# Shaping a minibinder against DinB

The site on damage-inducible protein DinB from Bacillaceae poses a problem of mixed chemistry. Acidic and basic side chains lie among aliphatic ones, with histidines and polar loops nearby. A binder has to cover the nonpolar surface while compensating any polar group that it takes out of water.

Target sequence: MNLEKTIQHLFAYHVWGTEKMLRHLEDKAEGFYNLEITSVFPSIKAVVDHVLEVDDLWFSRMIGRTAGVILTESPKEAREKFSVLHEEITAYLNSVDPLENITYKTSQGETFQNSVEELITHLVNHGTYHRGNLSAMLRQQGIPGGSTDYIYFLRENSLKSKQ

Starting 70-residue minibinder: MSKEAKELIEEMHYMFEQGDDMYAKKMKLKEIVLAAEKLYEDGIIDDEDLEAVEKVARKYYIYVLDNYLY

Backbone model:
């Protein structure tokens, strides 16, 4: 499997995990979205908004656009915004060299350079990290944490291939 | 620059001169941008004023995302 297909597969996991977690929140935690929780972020909404903002920021840097300010009022709204953004990123990944270097400036004016592959890997790792935070916050409220481990993604793909 | 746009920009500078709670600062940045958009829609500030406020807010917003909220 070449690097392009590997990165597309990895990002497909990020898309799947995000969608599955947000559907879980819709089903099990809608009333807890804005609830104040003593944690690394003050609410489930705060974590969800943060992941969406970081995905948007890095994609905006990859394609040279201005990142938006993002606020969601429900898991459903968040899922819809993620879906649009993730479709755009997926289309971009189908047409770009994963070794293409992206030059970007931090807010402090420092210039850095990373490949598309490195930045997508960052998004996937970052999203996975915060789904862990979401799972912990859900458990604090007596709600199941959701099942978004990478192995479940692989098993679902194996079942689709047999169909 | 209008008085309204200057006040929003000074509020952001003041807020980032204070310590702690980067999440609260991020939320306040969003409130300030929404306020600027409302002023623009109401004809109180012009395109250049709105752009100036948004530019300052975006720099602080990215600073928070790059350095303090993982």
């Amino acid at each position: 499997m070449n690097l392009e297909k590997t990165i597309q597969h990895l990002f497909a996991y990020h898309v799947w995990g995000t969608e599955k977690m947000l559907r879980h929140l819709e089903d099990k935690a809608e009333g807890f979205y804005n609830l104040e929780i003593t944690s690394v972020f003050p609410s489930i909404k705060a974590v969800v908004d943060h992941v969406l903002e970081v995905d948007d920021l890095w994609f905006s840097r990859m394609i040279g656009r201005t990142a938006g300010v993002i606020l969601t009022e429900s898991p459903k709204e968040a899922r819809e915004k993620f879906s649009v953004l993730h479709e755009e990123i997926t289309a971009y990944l189908n047409s770009v060299d994963p070794l293409e270097n992206i030059t970007y400036k931090t807010s402090q004016g420092e210039t850095f350079q990373n490949s598309v592959e490195e930045l997508i890997t960052h998004l996937v790792n970052h999203g996975t990290y915060h789904r862990g935070n979401l799972s912990a916050m859900l458990r604090q409220q007596g709600i199941p944490g959701g099942s978004t481990d990478y192995i479940y993604f692989l098993r679902e793909n194996s079942l689709k291939s047999k169909q | 620059m209008s008085k309204e746009a200057k006040e929003l920009i000074e509020e952001m500078h003041y807020m980032f001169e204070q310590g702690d709670d980067m999440y609260a600062k991020k939320m306040k940045l969003k409130e300030i941008v929404l306020a600027a958009e409302k002023l623009y829609e109401d004809g109180i500030i012009d395109d250049e004023d709105l752009e100036a406020v948004e530019k300052v807010a975006r720099k602080y917003y990215i600073y928070v995302l790059d350095n303090y909220l993982y």

Every structure and outcome here is computed, and none comes from a binding measurement. Each design is made from the best one so far, called the reference, and compared with it.

At the start, binder helix 2 sets Tyr23 against target Pro42 and Ala46, while its Lys26 and Lys30 form salt bridges with target Glu53. On binder helix 3, Tyr61 hydrogen-bonds to the same glutamate, Ile62 and Leu65 cover target Leu57, and Asp66 pairs with target Arg61. Below, residues belong to the binder unless marked as the target's.

## Design 1: p.Ser2Ala

The mutation p.Ser2Ala is predicted to be harmless but brings no gain. Neither side chain at this loop position keeps contact with the target. Although Tyr68 now meets target His50, the reference stays.

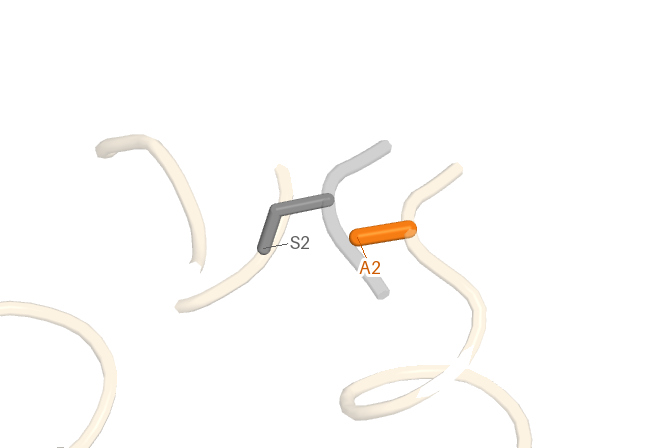
The site of p.Ser2Ala, with the old side chain gray and the new one orange; target residues, blue in close-ups, are too distant to appear. The close-ups each come from a single predicted structure, whose polar contacts are dashed; a bond that most other predictions lack is treated as absent in the text.

## Design 2: p.Arg58Leu, p.Leu69Phe, p.Tyr70Phe

With p.Arg58Leu, p.Leu69Phe and p.Tyr70Phe, the modelled interaction is about the same. Leu58 in helix 3 rests on target Thr66 as arginine does, suggesting that this contact needs no charge. The terminal loop residues only graze the region around the target's histidines, before and after. None of the mutations is kept.

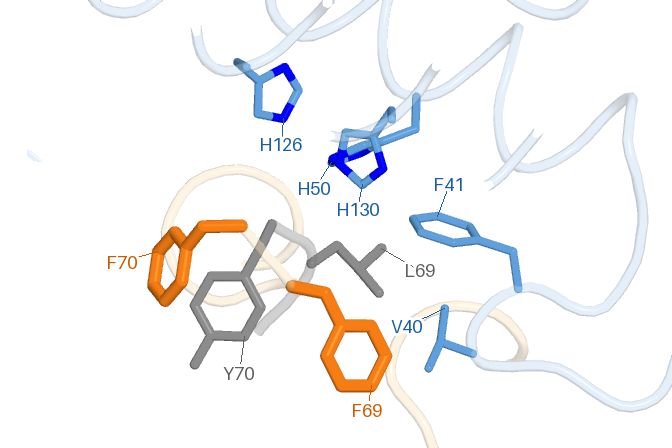
Mutations p.Leu69Phe and p.Tyr70Phe with target Phe41, His50, His126 and His130.

## Design 3: p.Lys26Ala, p.Tyr61His, p.Leu65Ser

Combining p.Lys26Ala, p.Tyr61His and p.Leu65Ser gives a poorer predicted binder, which is dropped. In the reference, Lys26 and Tyr61 hold target Glu53, and Leu65 covers target Leu57. The variant cannot be placed reliably, so its contacts are unknown. Shortening all three side chains plausibly costs both polar pairing and hydrophobic burial.

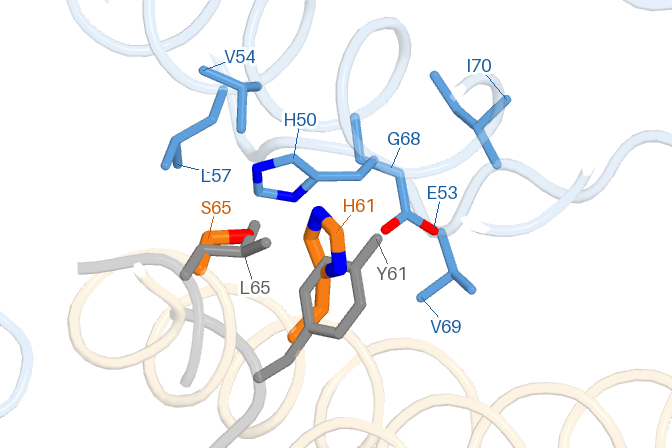
Mutations p.Tyr61His and p.Leu65Ser with target Glu53, Leu57 and Val69.

## Design 4: p.Lys30Ile

The calculation favors p.Lys30Ile. Lysine pairs with target Glu53, lies against target Val69 and hydrogen-bonds to the backbone of target Ile70. Isoleucine gives up the polar contacts and nestles against target Val69 and Leu71, while Tyr68 gains contact with target His50. In this setting, nonpolar packing appears to repay the lost salt bridge. This design becomes the reference.

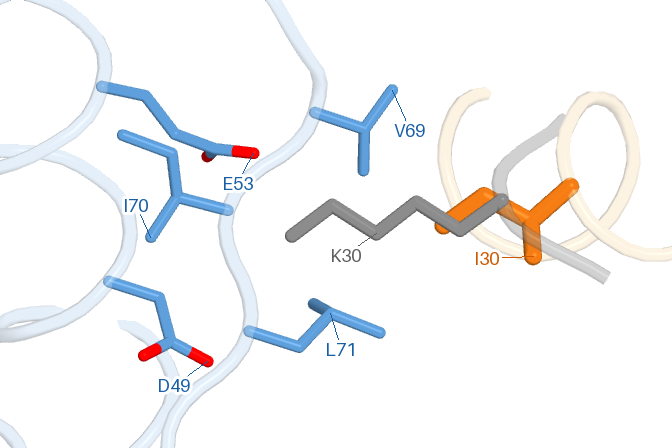
Mutation p.Lys30Ile with target Glu53, Val69, Ile70 and Leu71.

## Design 5: p.Glu17Ala, p.Glu54Arg, p.Leu69Phe

Predicted binding is essentially unchanged by p.Glu17Ala, p.Glu54Arg and p.Leu69Phe. None of these positions engages the target steadily in either form, so the shift toward positive charge seems to go unfelt. The reference is retained.

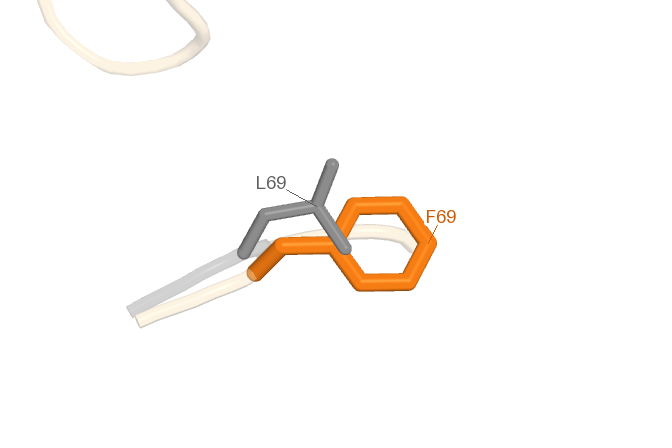
Mutation p.Leu69Phe, with no target residue near enough to draw.

## Design 6: p.Lys59Met, p.Tyr63Asp, p.Asp66Glu

The calculation is indifferent to p.Lys59Met, p.Tyr63Asp and p.Asp66Glu, so they are not kept. In helix 3, position 59 still brushes target Ser107, and Asp63 trades packing against target Gln108 for a hydrogen bond to that serine. Glu66 preserves the salt bridge to target Arg61 and also reaches target Thr106 and Ser107. These gains may be offset by Tyr70 losing its contacts with target Phe41, His50 and His126.

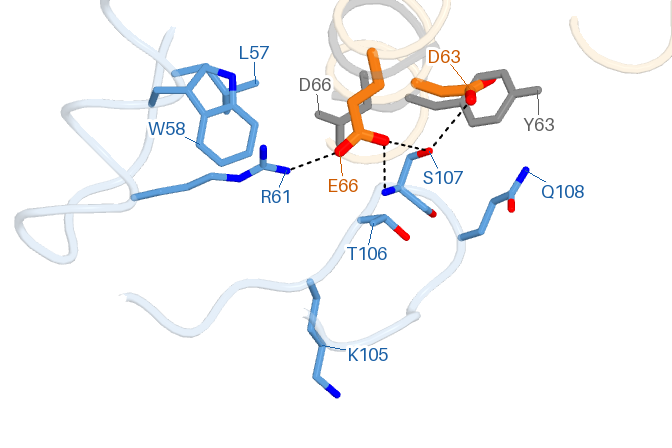
Mutations p.Tyr63Asp and p.Asp66Glu with target Arg61, Thr106, Ser107 and Gln108.

## Design 7: p.Ile62Thr, p.Leu65Ile, p.Tyr70Ile

The modelled interaction gets weaker with p.Ile62Thr, p.Leu65Ile and p.Tyr70Ile, and the reference stands. Thr62 and Ile65 still touch target Leu57, but threonine brings a hydroxyl to a nonpolar contact, and its β-branched shape, like isoleucine's, suits a helix less well than leucine's. Ile70 keeps contact with target Tyr129 but lacks tyrosine's hydrogen bonds to target His50, His126 and His130. The effects cannot be separated here.

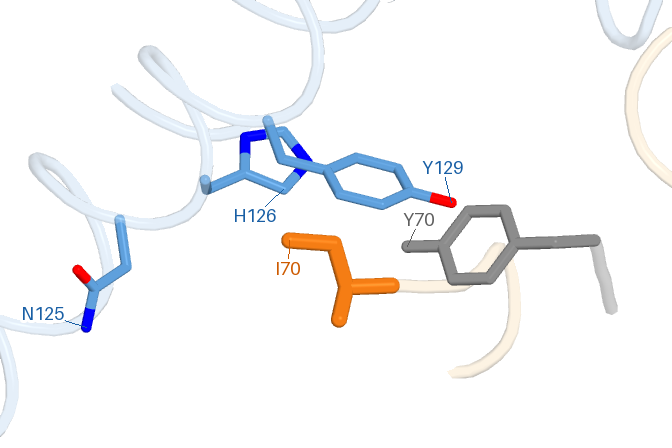
Mutation p.Tyr70Ile with target Asn125, His126 and Tyr129, the old binder superposed on the new pose.

## Design 8: p.Lys28Arg, p.Leu34Ala, p.Tyr70Asn

Together, p.Lys28Arg, p.Leu34Ala and p.Tyr70Asn are predicted to be helpful, and all are carried forward. Positions 28 and 34 in helix 2 make no lasting target contact. Asn70 gives up tyrosine's packing and hydrogen bonds and only skims target His126, while Tyr68 gains a hydrogen bond to the backbone of target Val40. The contacts do not readily explain the gain, but Tyr70 appears dispensable.

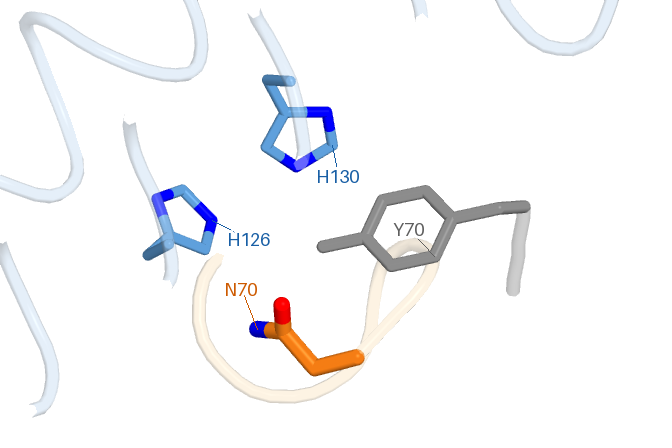
Mutation p.Tyr70Asn with target His126 and His130, the old binder superposed on the new pose.

## Design 9: p.Glu17Ala, p.Ile30Lys, p.Glu48Asp

The design with p.Glu17Ala, p.Ile30Lys and p.Glu48Asp is a far poorer predicted binder and is discarded. Positions 17 and 48 lie outside the interface. Lys30 regains its bonds to target Glu53 and Ile70, but Tyr68 lets go of target Val40 and Phe41. Restoring a salt bridge does not guarantee a net gain.

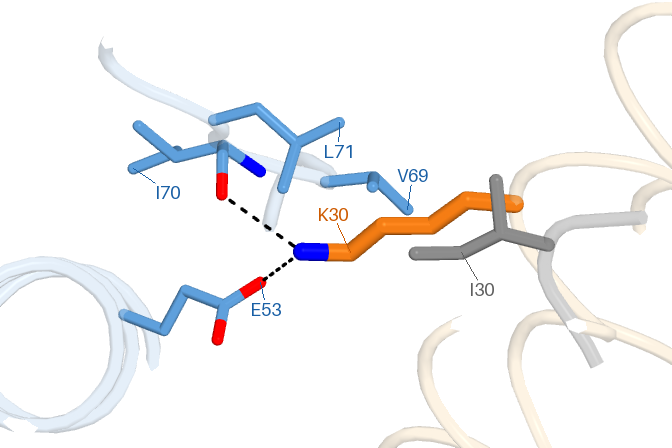
Mutation p.Ile30Lys with target Glu53, Val69, Ile70 and Leu71.

## Design 10: p.Lys6Arg, p.Glu10Asp, p.Ile30Lys

The calculation strongly disfavors p.Lys6Arg, p.Glu10Asp and p.Ile30Lys, leaving the reference in place. The helix 1 mutations conserve charge and have no steady target partner. Lys30 makes only glancing contact with target Leu71, so a likely cost is losing isoleucine's packing with no salt bridge in return.

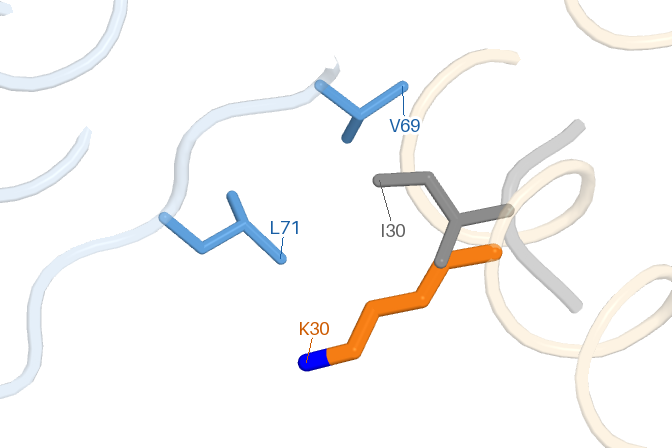
Mutation p.Ile30Lys with target Val69 and Leu71.

## Design 11: p.Glu17Lys, p.Asp20Gly, p.Ile30Lys

As a set, p.Glu17Lys, p.Asp20Gly and p.Ile30Lys are predicted to be harmful and are not adopted. Positions 17 and 20 stay clear of the target, and Lys30 sits as in design 9. Once more Tyr68 loses its bond to target Val40. Lysine is the common thread in these losses, although it never comes alone.

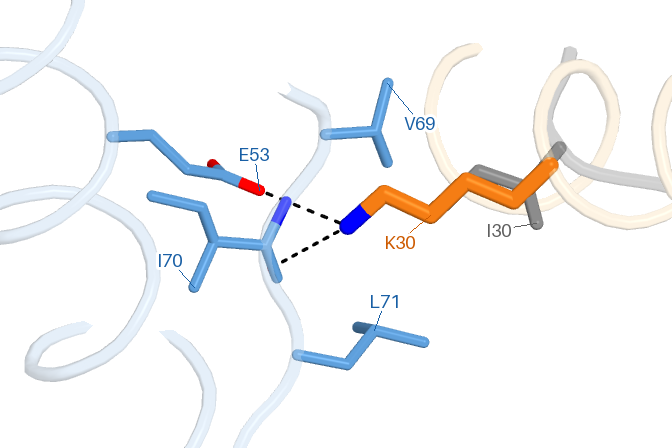
Mutation p.Ile30Lys beside target Glu53, Val69, Ile70 and Leu71.

## Design 12: p.Ile30Met, p.Asp66Phe, p.Asn70Tyr

After p.Ile30Met, p.Asp66Phe and p.Asn70Tyr, the modelled interaction is much weaker, and the reference holds. No dependable pose emerges. Phenylalanine cannot replace the salt bridge from Asp66 to target Arg61, which makes it a suspect, though methionine may also fit target Val69 and Leu71 less well than isoleucine.

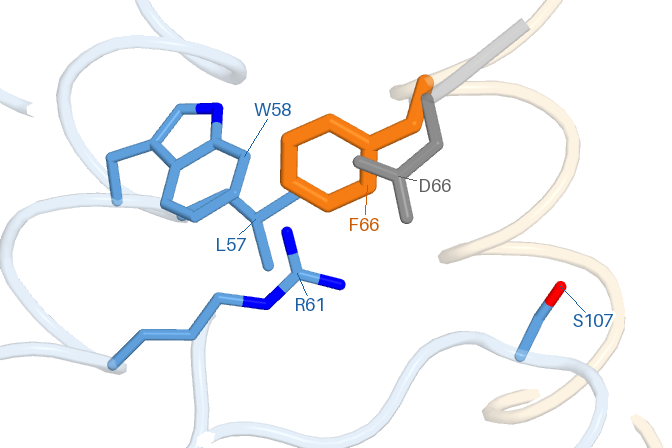
Mutation p.Asp66Phe with target Leu57, Trp58, Arg61 and Ser107, the variant overlaid on the reference pose.

## Design 13: p.Ile30Met, p.Asp66Lys, p.Tyr68Met

A far poorer predicted binder results from p.Ile30Met, p.Asp66Lys and p.Tyr68Met, and it is set aside. Its placement is also uncertain. Lys66 would put a positive charge beside target Arg61, and Met68 removes the ring that lies against target Phe41 and His50. Because both designs lacking an acid at position 66 also carry Met30, neither isolates the cause.

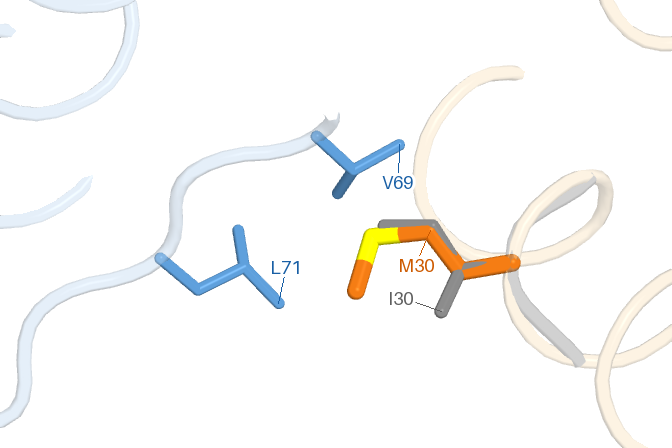
Mutation p.Ile30Met with target Val69 and Leu71, the variant overlaid on the reference pose.

## Design 14: p.Lys59Gly, p.Ile62Ala, p.Leu65Val

The mutations p.Lys59Gly, p.Ile62Ala and p.Leu65Val are predicted to be very harmful together, and none is kept. Ala62 hardly reaches target Leu57 and Ser107, which isoleucine covers, although Val65 still meets target Glu53 and Leu57. Lost burial is a likely cause, and glycine and valine may also destabilize helix 3.

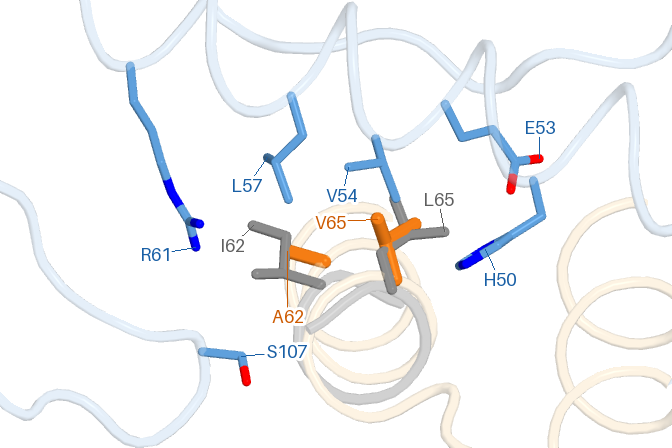
Mutations p.Ile62Ala and p.Leu65Val with target Glu53, Val54, Leu57 and Ser107.

## Design 15: p.Ile30Lys, p.Ile62Glu, p.Leu69Phe

With p.Ile30Lys, p.Ile62Glu and p.Leu69Phe, the modelled interaction weakens sharply, so the reference remains. Lys30 again pairs with target Glu53, while Tyr68 loses target Val40 and Phe41. Phe69 keeps target Phe41 but exchanges target Val40 and His130 for target His50. Glu62 leaves target Ser107 and sets a carboxylate against target Leu57, probably at a cost in desolvation.

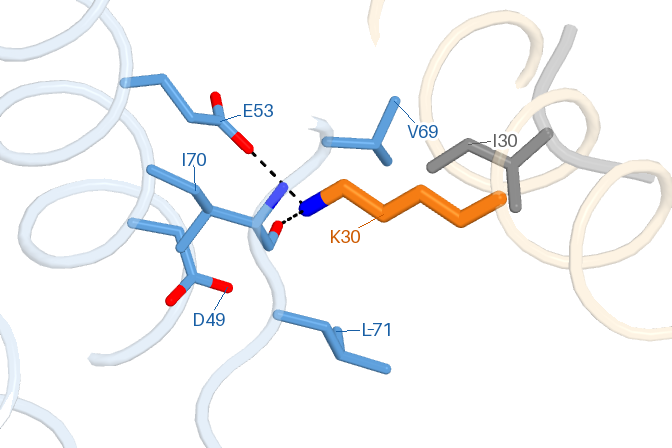
Mutation p.Ile30Lys with target Asp49, Glu53, Val69 and Leu71.

## Design 16: p.Ser2Ala, p.Ile30Lys, p.Glu37Ile

The combination of p.Ser2Ala, p.Ile30Lys and p.Glu37Ile is a better predicted binder and becomes the reference. Lys30 now bridges both target Asp49 and Glu53 and still lies on target Leu71, despite the nearby positive charge of target Lys45. Ala2 stays out of contact, and Ile37 just brushes target Leu71. Elsewhere, Val33 gains target Val69 and Tyr23 gains target Phe41, while Tyr61 and Tyr68 lose hydrogen bonds.

Since p.Ser2Ala alone is neutral in design 1, Ile37 may be helping helix 2 settle where lysine reaches both acids, though no design tests it alone. The value of Lys30 appears to depend on its surroundings.

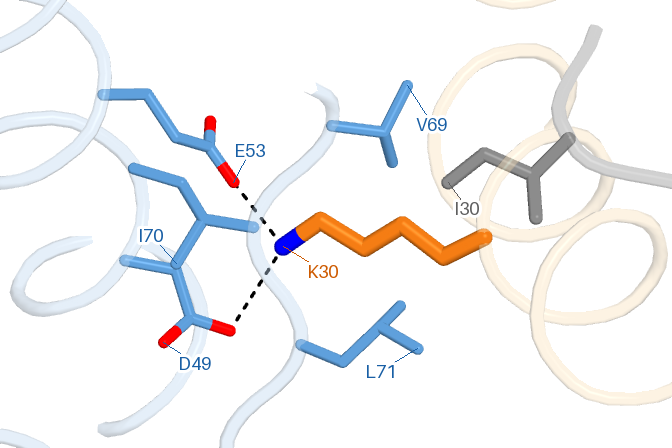
Mutation p.Ile30Lys among target Asp49, Glu53, Val69, Ile70 and Leu71.

## Design 17: p.Lys6Arg, p.Met27Glu, p.Leu29Ala

The modelled interaction gets stronger with p.Lys6Arg, p.Met27Glu and p.Leu29Ala, and all three enter the reference. Positions 6 and 29 have no steady target contact. Glu27 replaces an unengaged methionine and approaches target Asp49 and Glu53, which would ordinarily repel it. Lys30 adds packing against target Val69, but the contacts leave the improvement largely unexplained.

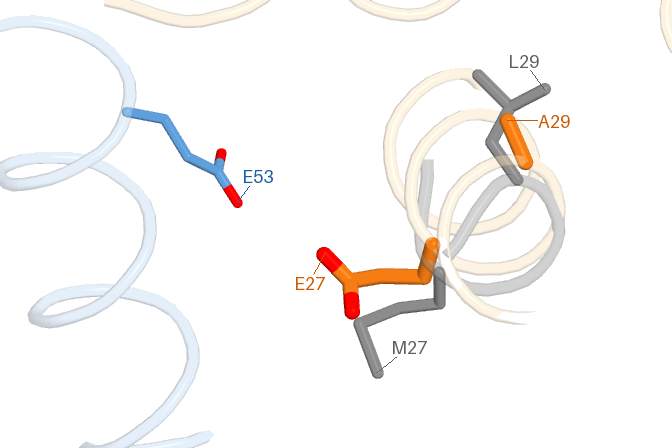
Mutations p.Met27Glu and p.Leu29Ala with target Glu53.

## Design 18: p.Ala57Leu, p.Arg58Ser, p.Asn67Pro

The set p.Ala57Leu, p.Arg58Ser and p.Asn67Pro is heavily disfavored by the calculation and is dropped. In the reference, Ala57 grazes target Val69, Arg58 rests on target Thr66, and Asn67 hydrogen-bonds to target Ser107 and Gln108. With no trustworthy pose for the variant, the reasons are tentative: proline would remove those bonds and could distort helix 3, while leucine might crowd the target loop.

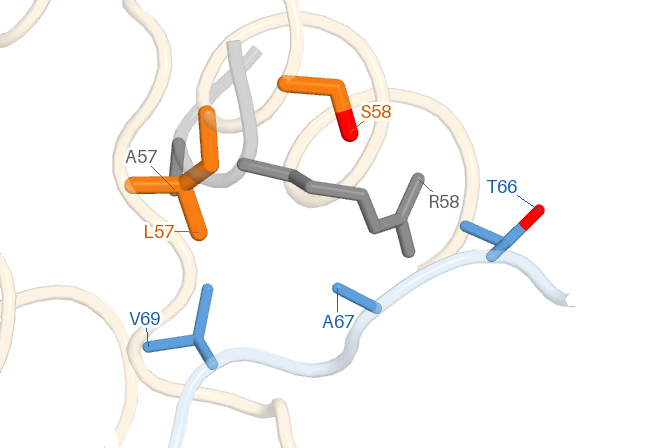
Mutations p.Ala57Leu and p.Arg58Ser with target Thr66, Ala67 and Val69, the variant overlaid on the reference pose.

## The resulting binder

Design 17 is the best overall and a far better predicted binder than the start. It carries p.Ser2Ala, p.Lys6Arg, p.Met27Glu, p.Lys28Arg, p.Leu29Ala, p.Leu34Ala, p.Glu37Ile and p.Tyr70Asn, with position 30 back at lysine. Its interface is modelled with confidence.

Final sequence: MAKEARELIEEMHYMFEQGDDMYAKKERAKEIVAAAIKLYEDGIIDDEDLEAVEKVARKYYIYVLDNYLN

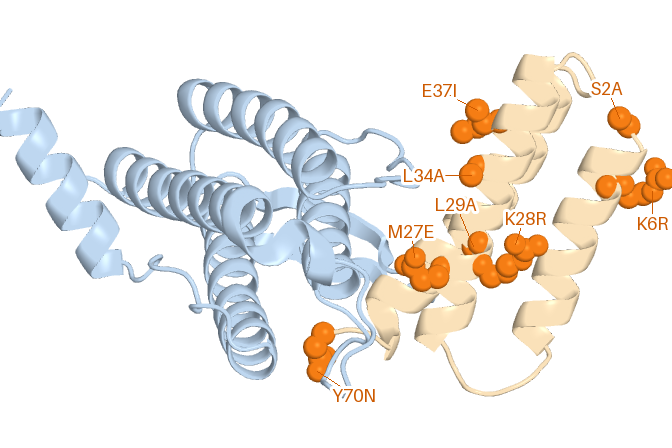
The final complex, with the target pale blue, the binder pale orange and side chains that differ from the start as orange spheres.

## What this target wants from a binder

On helix 2, the predictions favor positive charge facing target Asp49 and Glu53, supplied by Lys26 and Lys30, alongside nonpolar cover for target Val69 and Leu71. Position 30 can use isoleucine for packing, and lysine overtakes it only in a setting where it reaches both acids. Aromatic rings persist at Tyr23, against target Phe41, Pro42 and Ala46, and at Tyr61 in helix 3, against target Glu53 and Val69.

Further along helix 3, the favored designs keep bulky aliphatic Ile62 and Leu65 over target Leu57 and an acid at position 66 opposite target Arg61. In the final model, polar Asn67 bonds to target Ser107 and Gln108. Position 70 needs no aromatic ring.

The calculations disfavor combinations that shrink or add polarity to positions 62 and 65, shorten Lys26 and Tyr61, remove the acid at position 66, or put glycine or proline into helix 3. Most of these lessons come from grouped mutations, so they are firmer for each patch than for any single residue.